# An antibody Fv against a Shewanella YqcC-like protein

Our target is a YqcC-like domain-containing protein from Shewanella, possibly a single domain of it: MPYIQTVQLLESLEQQLKINHLWSIQSPSDAELASVAPFACDTLRFEQWLQFIFIPKMSMLIQTQSPLPSKISLAPMAEHVWGNRTELAELTKLLAVLDNLLTGQ

Our starting binder is an antibody Fv, with a heavy and a light variable domain: VH: QVQLVQSGAEVKKPGASVKVSCKASGYTSTSNATNWMRQAPGQGLEWMGWIFSNTRLTKYADKFQGRVTFTLDTSISTAYMELSRLRSDDTAVYYCARFNPDLGNALAYWGQGTLVTVSS VL: DVVMTQSPLSLPVTLGQPASISCRSSQSLVYSDGDNGLHWYLQKPGQSPQLLIYKASDRASGVPDRFSGSGSGTDFTLKISRVEAEDVGVYYCMQGFTLPPTFGQGTKLEIK

Predicted complex (target, then binder):
């Protein structure tokens, strides 16, 4: 399991979300966080799903040395929601690196 | 260029605690972890754990769980390692080190080491 | 934990002669992209460790080209083509592939 590389990518992801003003101070409601839709797309923006669901879940898996997801498709979702925002190209590229890392485990 | 400067040598009695500091200077704005290692006299290197700057994700090696605490003071770019309930076999040089993500996450930056001597 | 085994543990070498250090891991250190999570360090007398080789074969900045690393998976080698006096110290391999990071026992290189 590529835990060290994954943690470093999560560090960079948090930094990029903050730099691009996509990091929220206020948490979504418990109801919004409990969505069962893919990426919580019915209740959360993609950056909120990254901040409040994905990063915490991955951090817990690394902390407990549990299996990491091997099929996640972050980059296709980023292209769908952010594809017309060229200022987010670094962020989208980072998610593609993370997809490749996790898929090839 | 990242430089890590550690606090000075310490002499402690069994049962005491020690807090070692590791101040980073140079360009350190990227995501990074402060790792802590120790090296007993004449022995090899032993990883004690890490703390990450942004996520604050912390992991302690099992051997030290319950006795060690890592903290950060980001206002002065300083990481701390506190080891409690010291015993004579905790006598070692303690190192902080940081990954370089561009070098395959090798530990590219090391502090100069802090000798902690535990004796009665 | 991944066990890193170095050999030899003591390596007396004549100045100007080659030296070779072996490192073997208890499991594969190769990532899916072909890179290896294996790094080499030198600890000179009285100093902290310094990075020599990362990802099995890449030299760190400022490291002379007489140092080379090779190997993949579980078997790795550090070579010094011509040993100089400044090369004295203890050499460690380290795996950064998985948790916890682990080190080899060290190889003490001395001039005989």
């Amino acid at each position: 399991m590529p835990y060290i590389q994954t943690v470093q990518l999560l560090e960079s992801l948090e930094q990029q979300l903050k730099i691009n003003h996509l990091w929220s101070i206020q948490s979504p409601s418990d109801a919004e966080l409990a969505s069962v839709a893919p990426f919580a797309c019915d209740t959360l923006r993609f950056e909120q799903w990254l901040q409040f669901i994905f990063i915490p879940k991955m951090s817990m898996l690394i902390q407990t040395q549990s299996p990491l997801p091997s099929k996640i498709s972050l980059a296709p979702m980023a292209e769908h929601v952010w594809g017309n925002r060229t200022e987010l190209a670094e962020l989208t590229k980072l998610l593609a690196v993370l997809d490749n890392l996790l898929t090839g485990q | 260029q990242v430089q890590l400067v550690q606090s000075g040598a310490e002499v402690k009695k069994p049962g005491a605690s020690v807090k070692v500091s590791c101040k980073a200077s140079g360009y350190t704005s990227t995501s990074n972890a402060t790792n802590w290692m120790r090296q007993a006299p004449g022995q090899g290197l032993e990883w004690m754990g890490w703390i990450f700057s942004n996520t604050r994700l912390t992991k302690y090696a099992d051997k030290f769980q319950g006795r060690v605490t890592f903290t950060l003071d980001t206002s002065i770019s300083t990481a701390y390692m506190e080891l409690s309930r010291l015993r004579s076999d905790d006598t070692a040089v303690y190192y902080c080190a940081r990954f370089n993500p561009d070098l395959g996450n090798a530990l590219a930056y090391w502090g100069q080491g802090t000798l902690v001597t535990v004796s009665s | 934990d991944v066990v890193m085994t170095q050999s030899p543990l003591s390596l007396p070498v004549t100045l100007g002669q080659p030296a070779s250090i072996s490192c073997r891991s208890s499991q594969s250190l190769v990532y899916s992209d072909g890179d290896n999570g294996l790094h080499w360090y030198l600890q000179k007398p009285g100093q902290s460790p310094q990075l020599l080789i990362y990802k099995a074969s890449d030299r760190a900045s400022g490291v002379p080209d007489r140092f080379s690393g090779s190997g993949s998976g579980t078997d790795f080698t550090l070579k010094i083509s011509r040993v100089e006096a400044e090369d004295v110290g203890v050499y460690y391999c380290m795996q950064g592939f998985t948790l916890p990071p682990t080190f080899g026992q060290g190889t003490k290189l001395e001039i005989k």

Let's look at the site. The target begins with M1 in a loop, then a helix presents the nonpolar Y3, I4, V7 and L10 among the polar Q5, Q8, E11, E14, Q15 and K18. Another helical stretch supplies S59, I62 and Q63, followed by Q65 in a loop, and G104 contributes from the far end of the sequence.

Every structure and every verdict on binding here is computed, with nothing measured in a laboratory. Numbering runs sequentially along each chain, without an antibody numbering scheme. Each candidate is built from, and compared with, the best design so far, which I call the template. At the outset that is the starting Fv, which cannot be placed on the target with confidence.

## The CDR-H2 and light-chain loops

We begin with heavy T55N + light G96L, and the result is a predicted loss. One substitution puts an amide in place of a hydroxyl in CDR-H2, and the other adds a bulky side chain to CDR-L3. Neither this candidate nor the template has a reliable placement, so contacts cannot explain the difference. We keep the starting sequence.

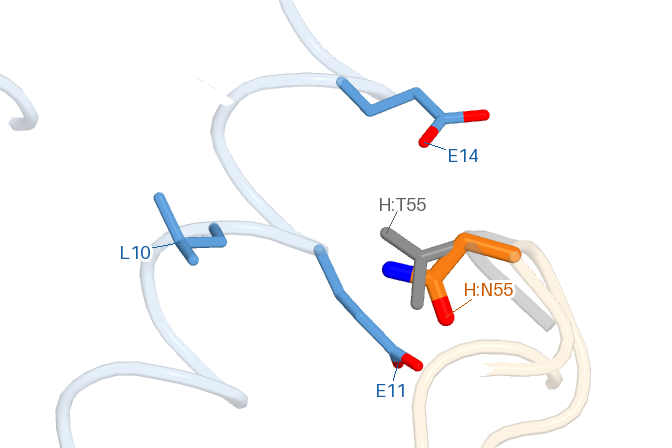
Heavy T55N is shown with target L10, E11 and E14, with the old side chain in gray, the new one in orange and target residues in blue. Only one of the repeated predictions is pictured each time, with dashes for its possible hydrogen bonds; only those that persist from model to model count as bonds in the text.

Next comes light T98D, and predicted binding is improved. The Fv now has a credible position on the target, with the new CDR-L3 aspartate resting against target Y3. With no trustworthy earlier structure to compare, we cannot say whether gaining the carboxylate or losing the branched threonine matters more. This candidate becomes the template.

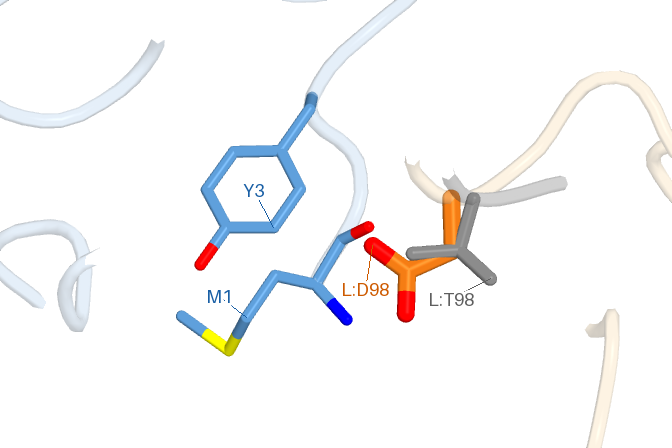
Light T98D is shown beside target M1 and Y3.

Heavy F52W + light Y31L is superior by the score. In CDR-H2, tryptophan covers target V7, Q8 and E11, as phenylalanine does. In CDR-L1, the tyrosine lies against target P2, Q5 and L101, whereas leucine only grazes Q5. The light chain also gives up hydrogen bonds to target N100 and Y3, while the heavy chain adds contacts with target Q8, E11 and I62.

The interface thus leans toward the heavy chain. The broader indole may cover the helix better, but we cannot separate the two substitutions, and both carry forward.

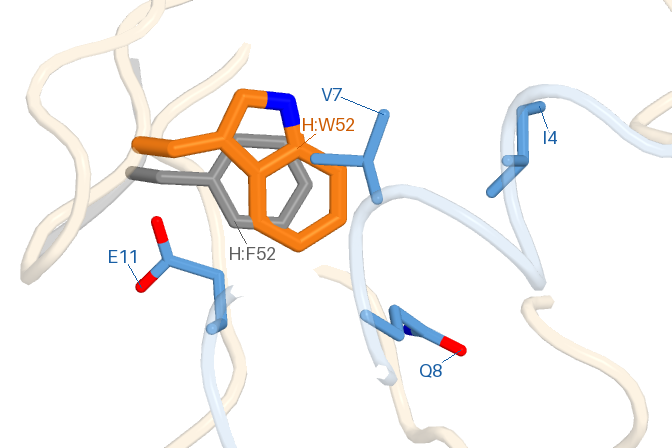
Heavy F52W is shown against target I4, V7, Q8 and E11.

## Around target E11

Heavy N54T is predicted to stabilize the complex. Both residues hydrogen-bond to target E11 through backbone and side chain, and both lie against target E11 and E14. Threonine gives up a bond to the E11 backbone but extends its packing to target Q15, and the backbone of heavy S53 gains a bond to E11. Some packing on target L10 and I62 is lost. Perhaps the compact, branched threonine shapes this CDR-H2 turn better around the carboxylate. It joins the template.

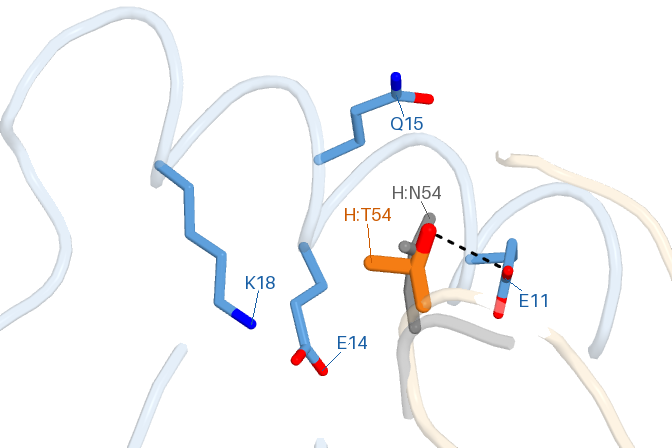
Heavy N54T is shown with target E11, E14, Q15 and K18.

With heavy T54K + heavy T55H, we get a large predicted loss. In the template, each threonine hydrogen-bonds to target E11 and packs against E11 and E14. With lysine and histidine, the Fv no longer docks convincingly. A positive charge might look attractive beside two glutamates, but the likely requirement is short side chains in a close fit. We cannot apportion the damage, and both threonines stay.

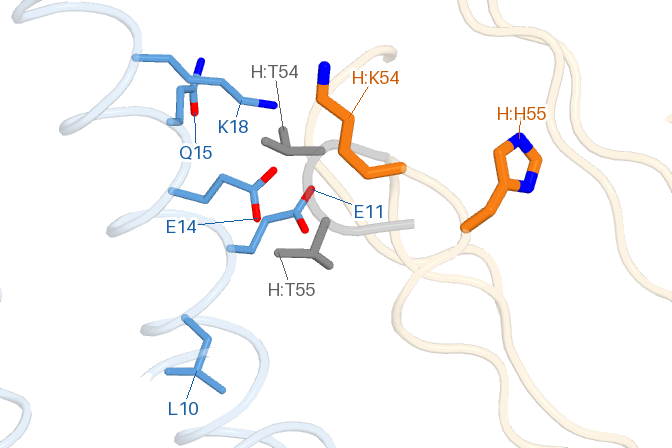
Heavy T54K + heavy T55H is overlaid on the template's pose, with target L10, E11, E14, Q15 and K18.

For heavy T55N + light F97P, predicted binding is reduced. Asparagine preserves the hydrogen bonds to target E11 but loses the threonine's packing on target E14, and heavy S53 lets go of E11. In CDR-L3, proline exchanges the phenylalanine's packing on target M1 and P2 for a backbone bond to target Y3. Lost packing may outweigh the new polar contacts. Heavy T55N again appears in an inferior candidate, though again with a partner, and the template stands.

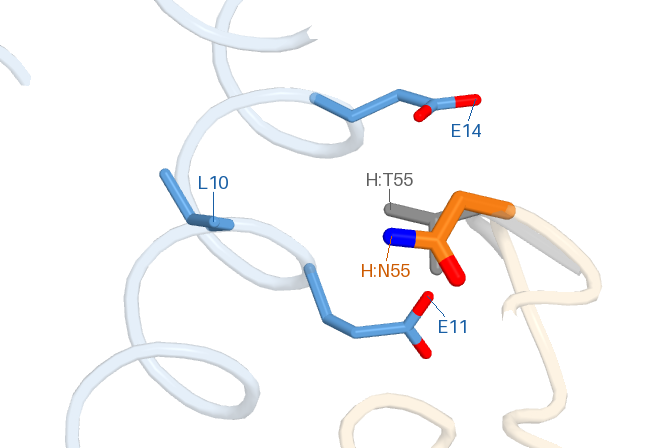
Heavy T55N is shown next to target L10, E11 and E14.

Heavy L57K is inferior by the score. This CDR-H2 leucine bridges target V7 and S59, joining the two helical parts of the site. Lysine merely brushes target E11, I55 and S59, and the backbone bonds from heavy S53 to target E11 and from heavy T58 to target Q63 disappear. New contacts elsewhere do not compensate. A charged tip probably suits this partly nonpolar patch poorly, so leucine remains.

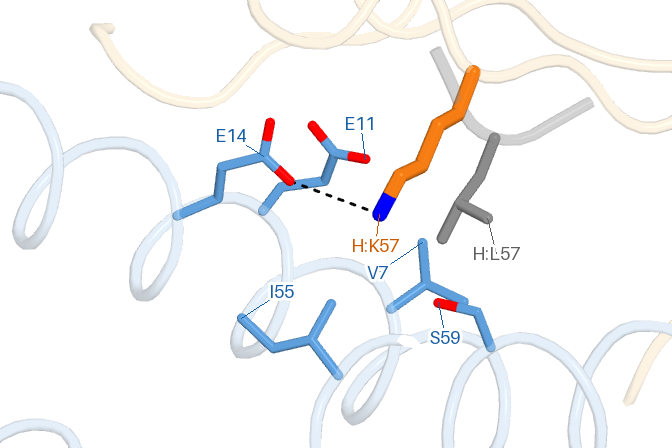
Heavy L57K is shown among target V7, E11, E14, I55 and S59.

## The target's N-terminus and first helix

Moving to CDR-H3, heavy F99Y leaves predicted binding essentially unchanged. Either ring sits against target I4, so the added hydroxyl seems tolerated without offering much. Nearby contacts are traded: heavy N105 gains a hydrogen bond to target Q8, for example, while heavy P101 loses its packing there. We retain phenylalanine.

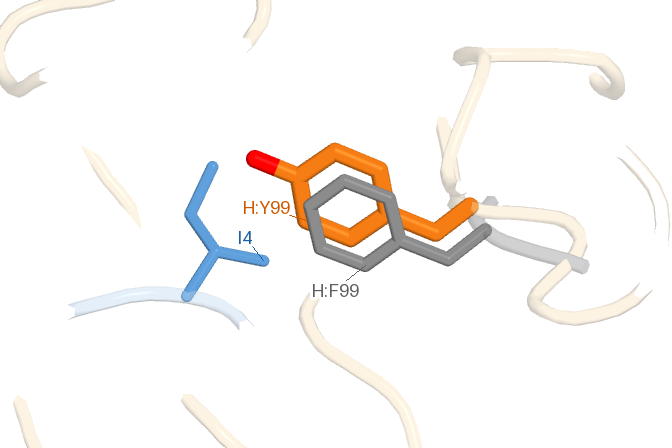
Heavy F99Y is shown with target I4.

Heavy S31G comes out about level by the score. In CDR-H1, serine bonds to target Q8 through its backbone and to target Q15 through its hydroxyl. Glycine reaches both using backbone alone, which may be why the side chain is dispensable. The template keeps serine.

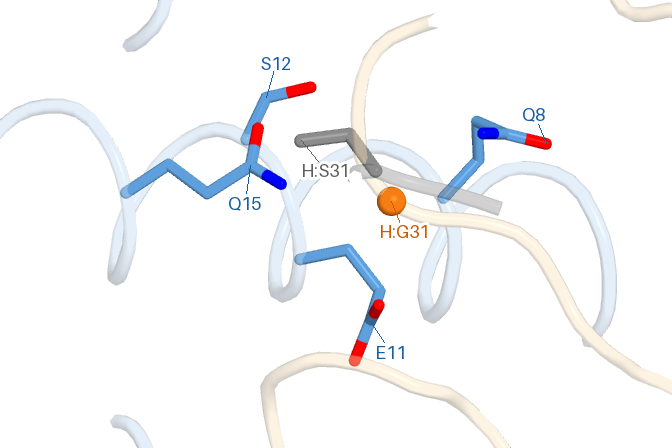
Heavy S31G is shown near target Q8, E11, S12 and Q15.

Light D98S makes no appreciable difference to predicted binding. In the current template, the aspartate only skims target M1, Y3 and I4, and serine makes no lasting contact. So the negative charge appears unnecessary in this setting, despite the earlier gain over threonine. Aspartate stays.

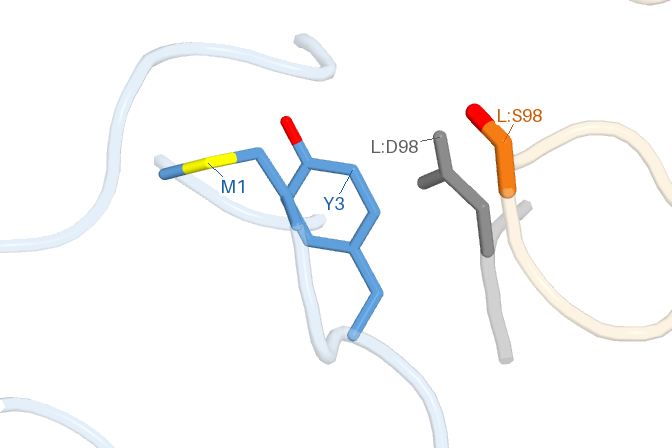
Light D98S is shown with target M1 and Y3.

At the same position, light D98W is predicted to destabilize the complex. For all its size, tryptophan finds no consistent partner to replace the aspartate's faint contacts, and packing elsewhere is reshuffled. Serine also lacks contacts and carries no clear penalty, so the cost may lie in leaving a large hydrophobic ring with nothing to cover. We set this candidate aside.

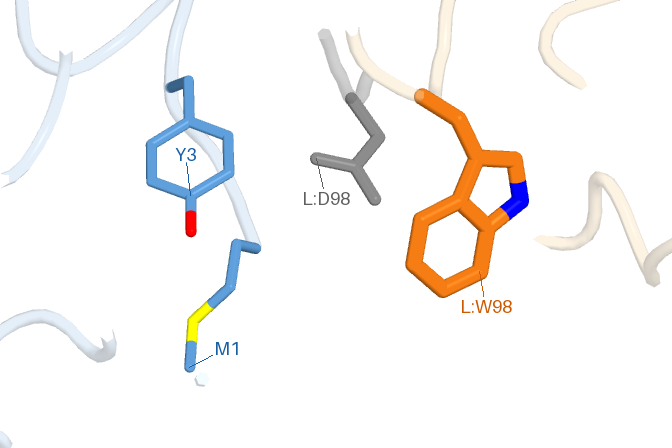
Light D98W is shown near target M1 and Y3.

Heavy T54N + heavy P101F gives a predicted loss. Asparagine still bonds to target E11 but lacks the threonine's packing on target E14 and Q15. In CDR-H3, phenylalanine touches target Q8 just as proline does, with no new partner. We have already seen threonine outperform asparagine at heavy 54 in isolation, so that reversal plausibly contributes, while the effect of heavy P101F is unresolved. Neither is adopted.

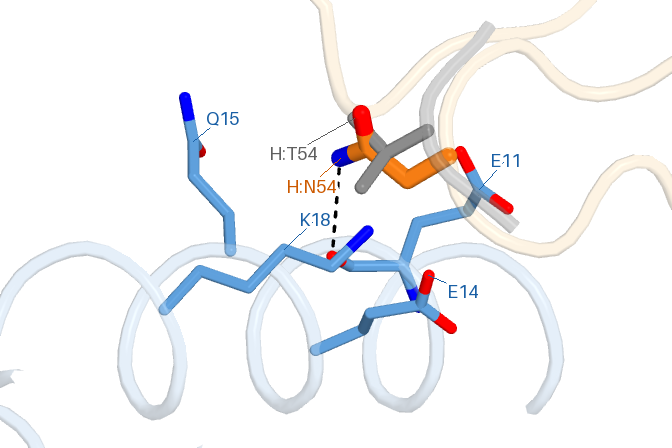
Heavy T54N is shown beside target E11, E14, Q15 and K18.

Light G96N + light F97Y gives a predicted gain. Glycine at light 96 hardly reaches target I4, whereas asparagine packs against it. Next door, the phenylalanine's packing on target M1 and P2 dwindles to a glancing contact between tyrosine and M1.

The heavy chain adjusts too. Its W52, T55 and L57 pick up target I4, L10 and Q63 respectively, although some packing on target Q5, V7 and Q8 is lost. Better enclosure of I4 is a reasonable explanation, but the credit belongs to the pair, and both enter the template.

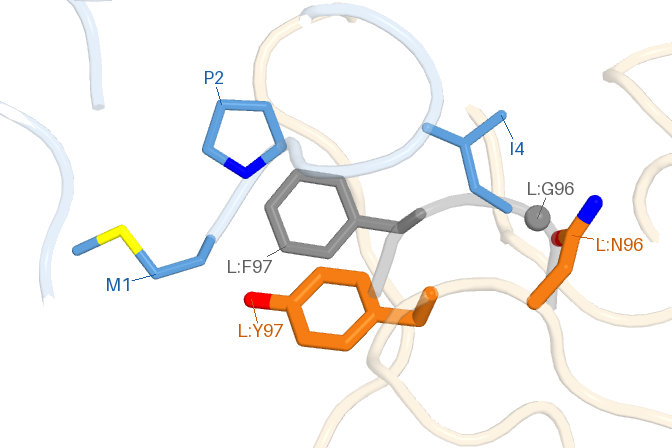
Light G96N + light F97Y is shown with target M1, P2 and I4.

## From the first helix to the Q65 loop

With heavy W52Y + light D98M, predicted binding is sharply reduced. Tyrosine still covers target V7, Q8 and E11 but lacks the tryptophan's contact with target I4, and heavy T55 loses target L10. Methionine holds no steady contact where aspartate lightly meets target M1 and Y3. A smaller ring and an unpartnered hydrophobic side chain could each cost something, though these modest contact changes do not fully explain so large a drop. The template is retained.

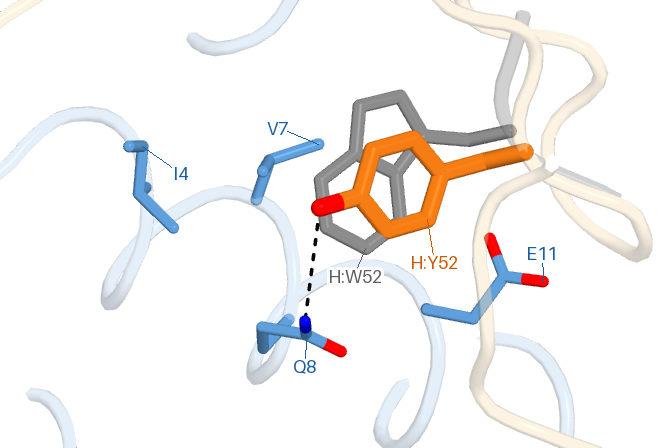
Heavy W52Y is shown against target I4, V7, Q8 and E11.

Heavy S31V proves inferior by the score. In this template, serine rests against target E11, while valine touches target Q8, E11 and S12. Notice that wider contact need not mean a better fit: valine brings branched, nonpolar bulk to a polar surface. Together with the neutral glycine result, this suggests that a small residue belongs here, and we keep serine.

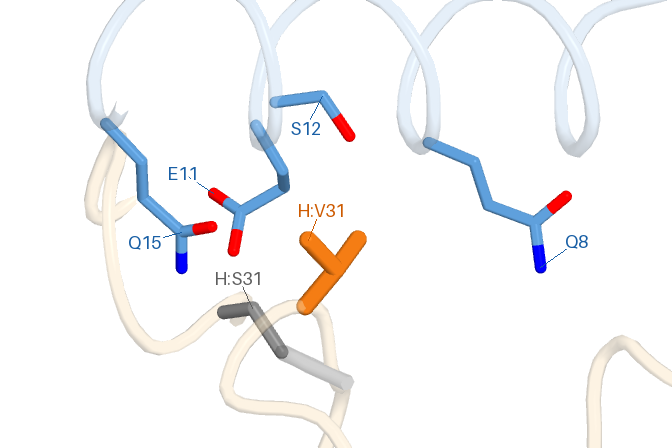
Heavy S31V is shown with target Q8, E11, S12 and Q15.

Light L99F + light P100V is predicted to destabilize the complex severely. The CDR-L3 leucine packs against target Y3 and Q65 and bonds to Q65 through its backbone, while the proline just grazes Q65. Afterward, phenylalanine meets target T64 instead, and valine has no stable contact. The whole Fv shifts, costing CDR-H2 contacts with target Q15 and L10. The ring may be too bulky, or the loop may need proline's rigidity, and this pair cannot tell us which. Neither substitution carries forward.

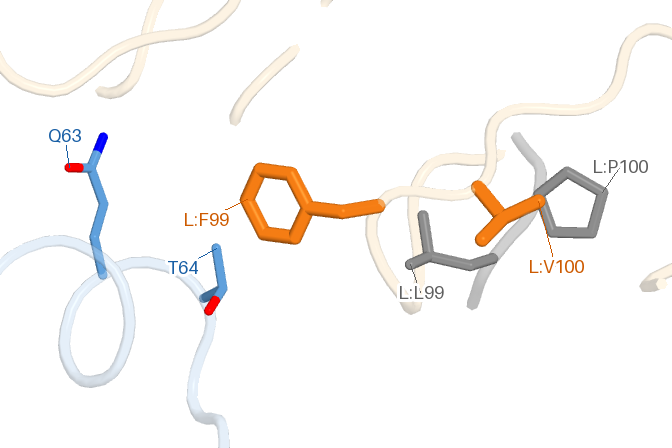
Light L99F + light P100V is shown with target Q63 and T64, with the old binder overlaid on the new pose.

Heavy L57Y brings a predicted loss. Leucine contacts target V7, S59 and Q63, and tyrosine swaps S59 for I62. Some contacts appear elsewhere, but heavy W52 loses target I4, heavy T54 loses its hydrogen bond to target Q15, and heavy T55 loses target L10. The larger ring may nudge CDR-H2 out of place. Since lysine also falls short, a medium-sized aliphatic residue seems to fit best, and leucine stays.

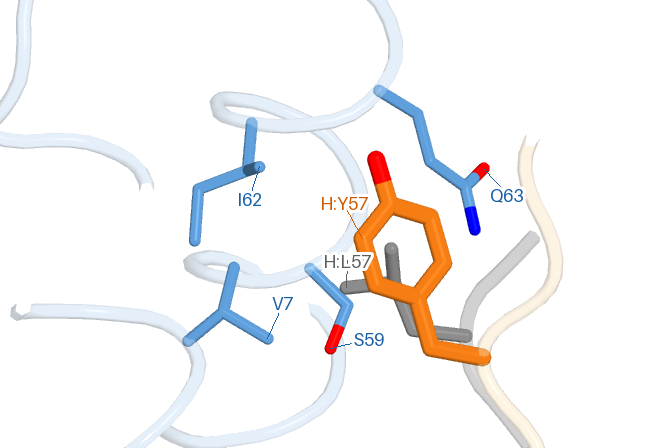
Heavy L57Y is shown among target V7, S59, I62 and Q63.

## The interface as a whole

The best design in the series carries heavy F52W + heavy N54T + light Y31L + light G96N + light F97Y + light T98D. It is far superior to the start by the score, and its interface is predicted with confidence.

Here is its sequence: VH: QVQLVQSGAEVKKPGASVKVSCKASGYTSTSNATNWMRQAPGQGLEWMGWIWSTTRLTKYADKFQGRVTFTLDTSISTAYMELSRLRSDDTAVYYCARFNPDLGNALAYWGQGTLVTVSS VL: DVVMTQSPLSLPVTLGQPASISCRSSQSLVLSDGDNGLHWYLQKPGQSPQLLIYKASDRASGVPDRFSGSGSGTDFTLKISRVEAEDVGVYYCMQNYDLPPTFGQGTKLEIK

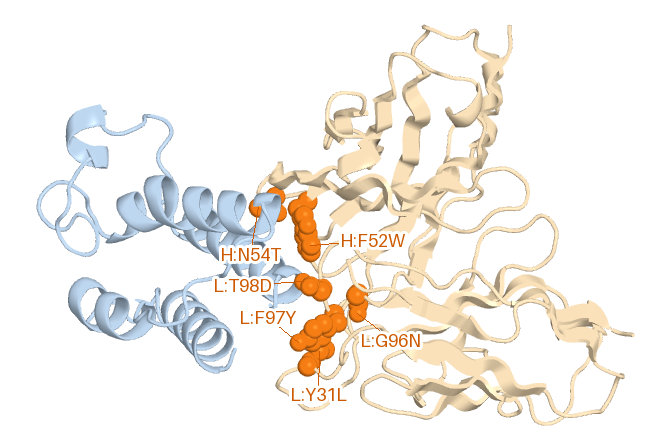
The whole complex is shown with the target in pale blue, the binder in pale orange and the side chains that differ from the start as orange spheres.

So what does this target want from a binder? The predictions favor a close fit along its first helix, led by CDR-H2. That means a broad tryptophan at heavy 52 across target I4, V7, Q8 and E11, and short, hydroxyl-bearing threonines at heavy 54 and 55 that bond to target E11 and pack beside it. Target I4 is further enclosed by heavy W50, F99 and N105 and by light N96, with tyrosine an acceptable alternative at heavy 99.

On the other side of the site, the predictions favor leucine at heavy 57, linking target V7 to S59 and Q63, while heavy T58 and K59 supply hydrogen bonds around target Q63 and Q65. They also favor keeping light L99 and P100 together, with the leucine spanning target Y3 and Q65.

They disfavor the lysine and histidine pair at heavy 54 and 55, lysine or tyrosine at heavy 57, and hydrophobic bulk at heavy 31 or light 98. At those two peripheral positions, small or polar residues are predicted to serve better.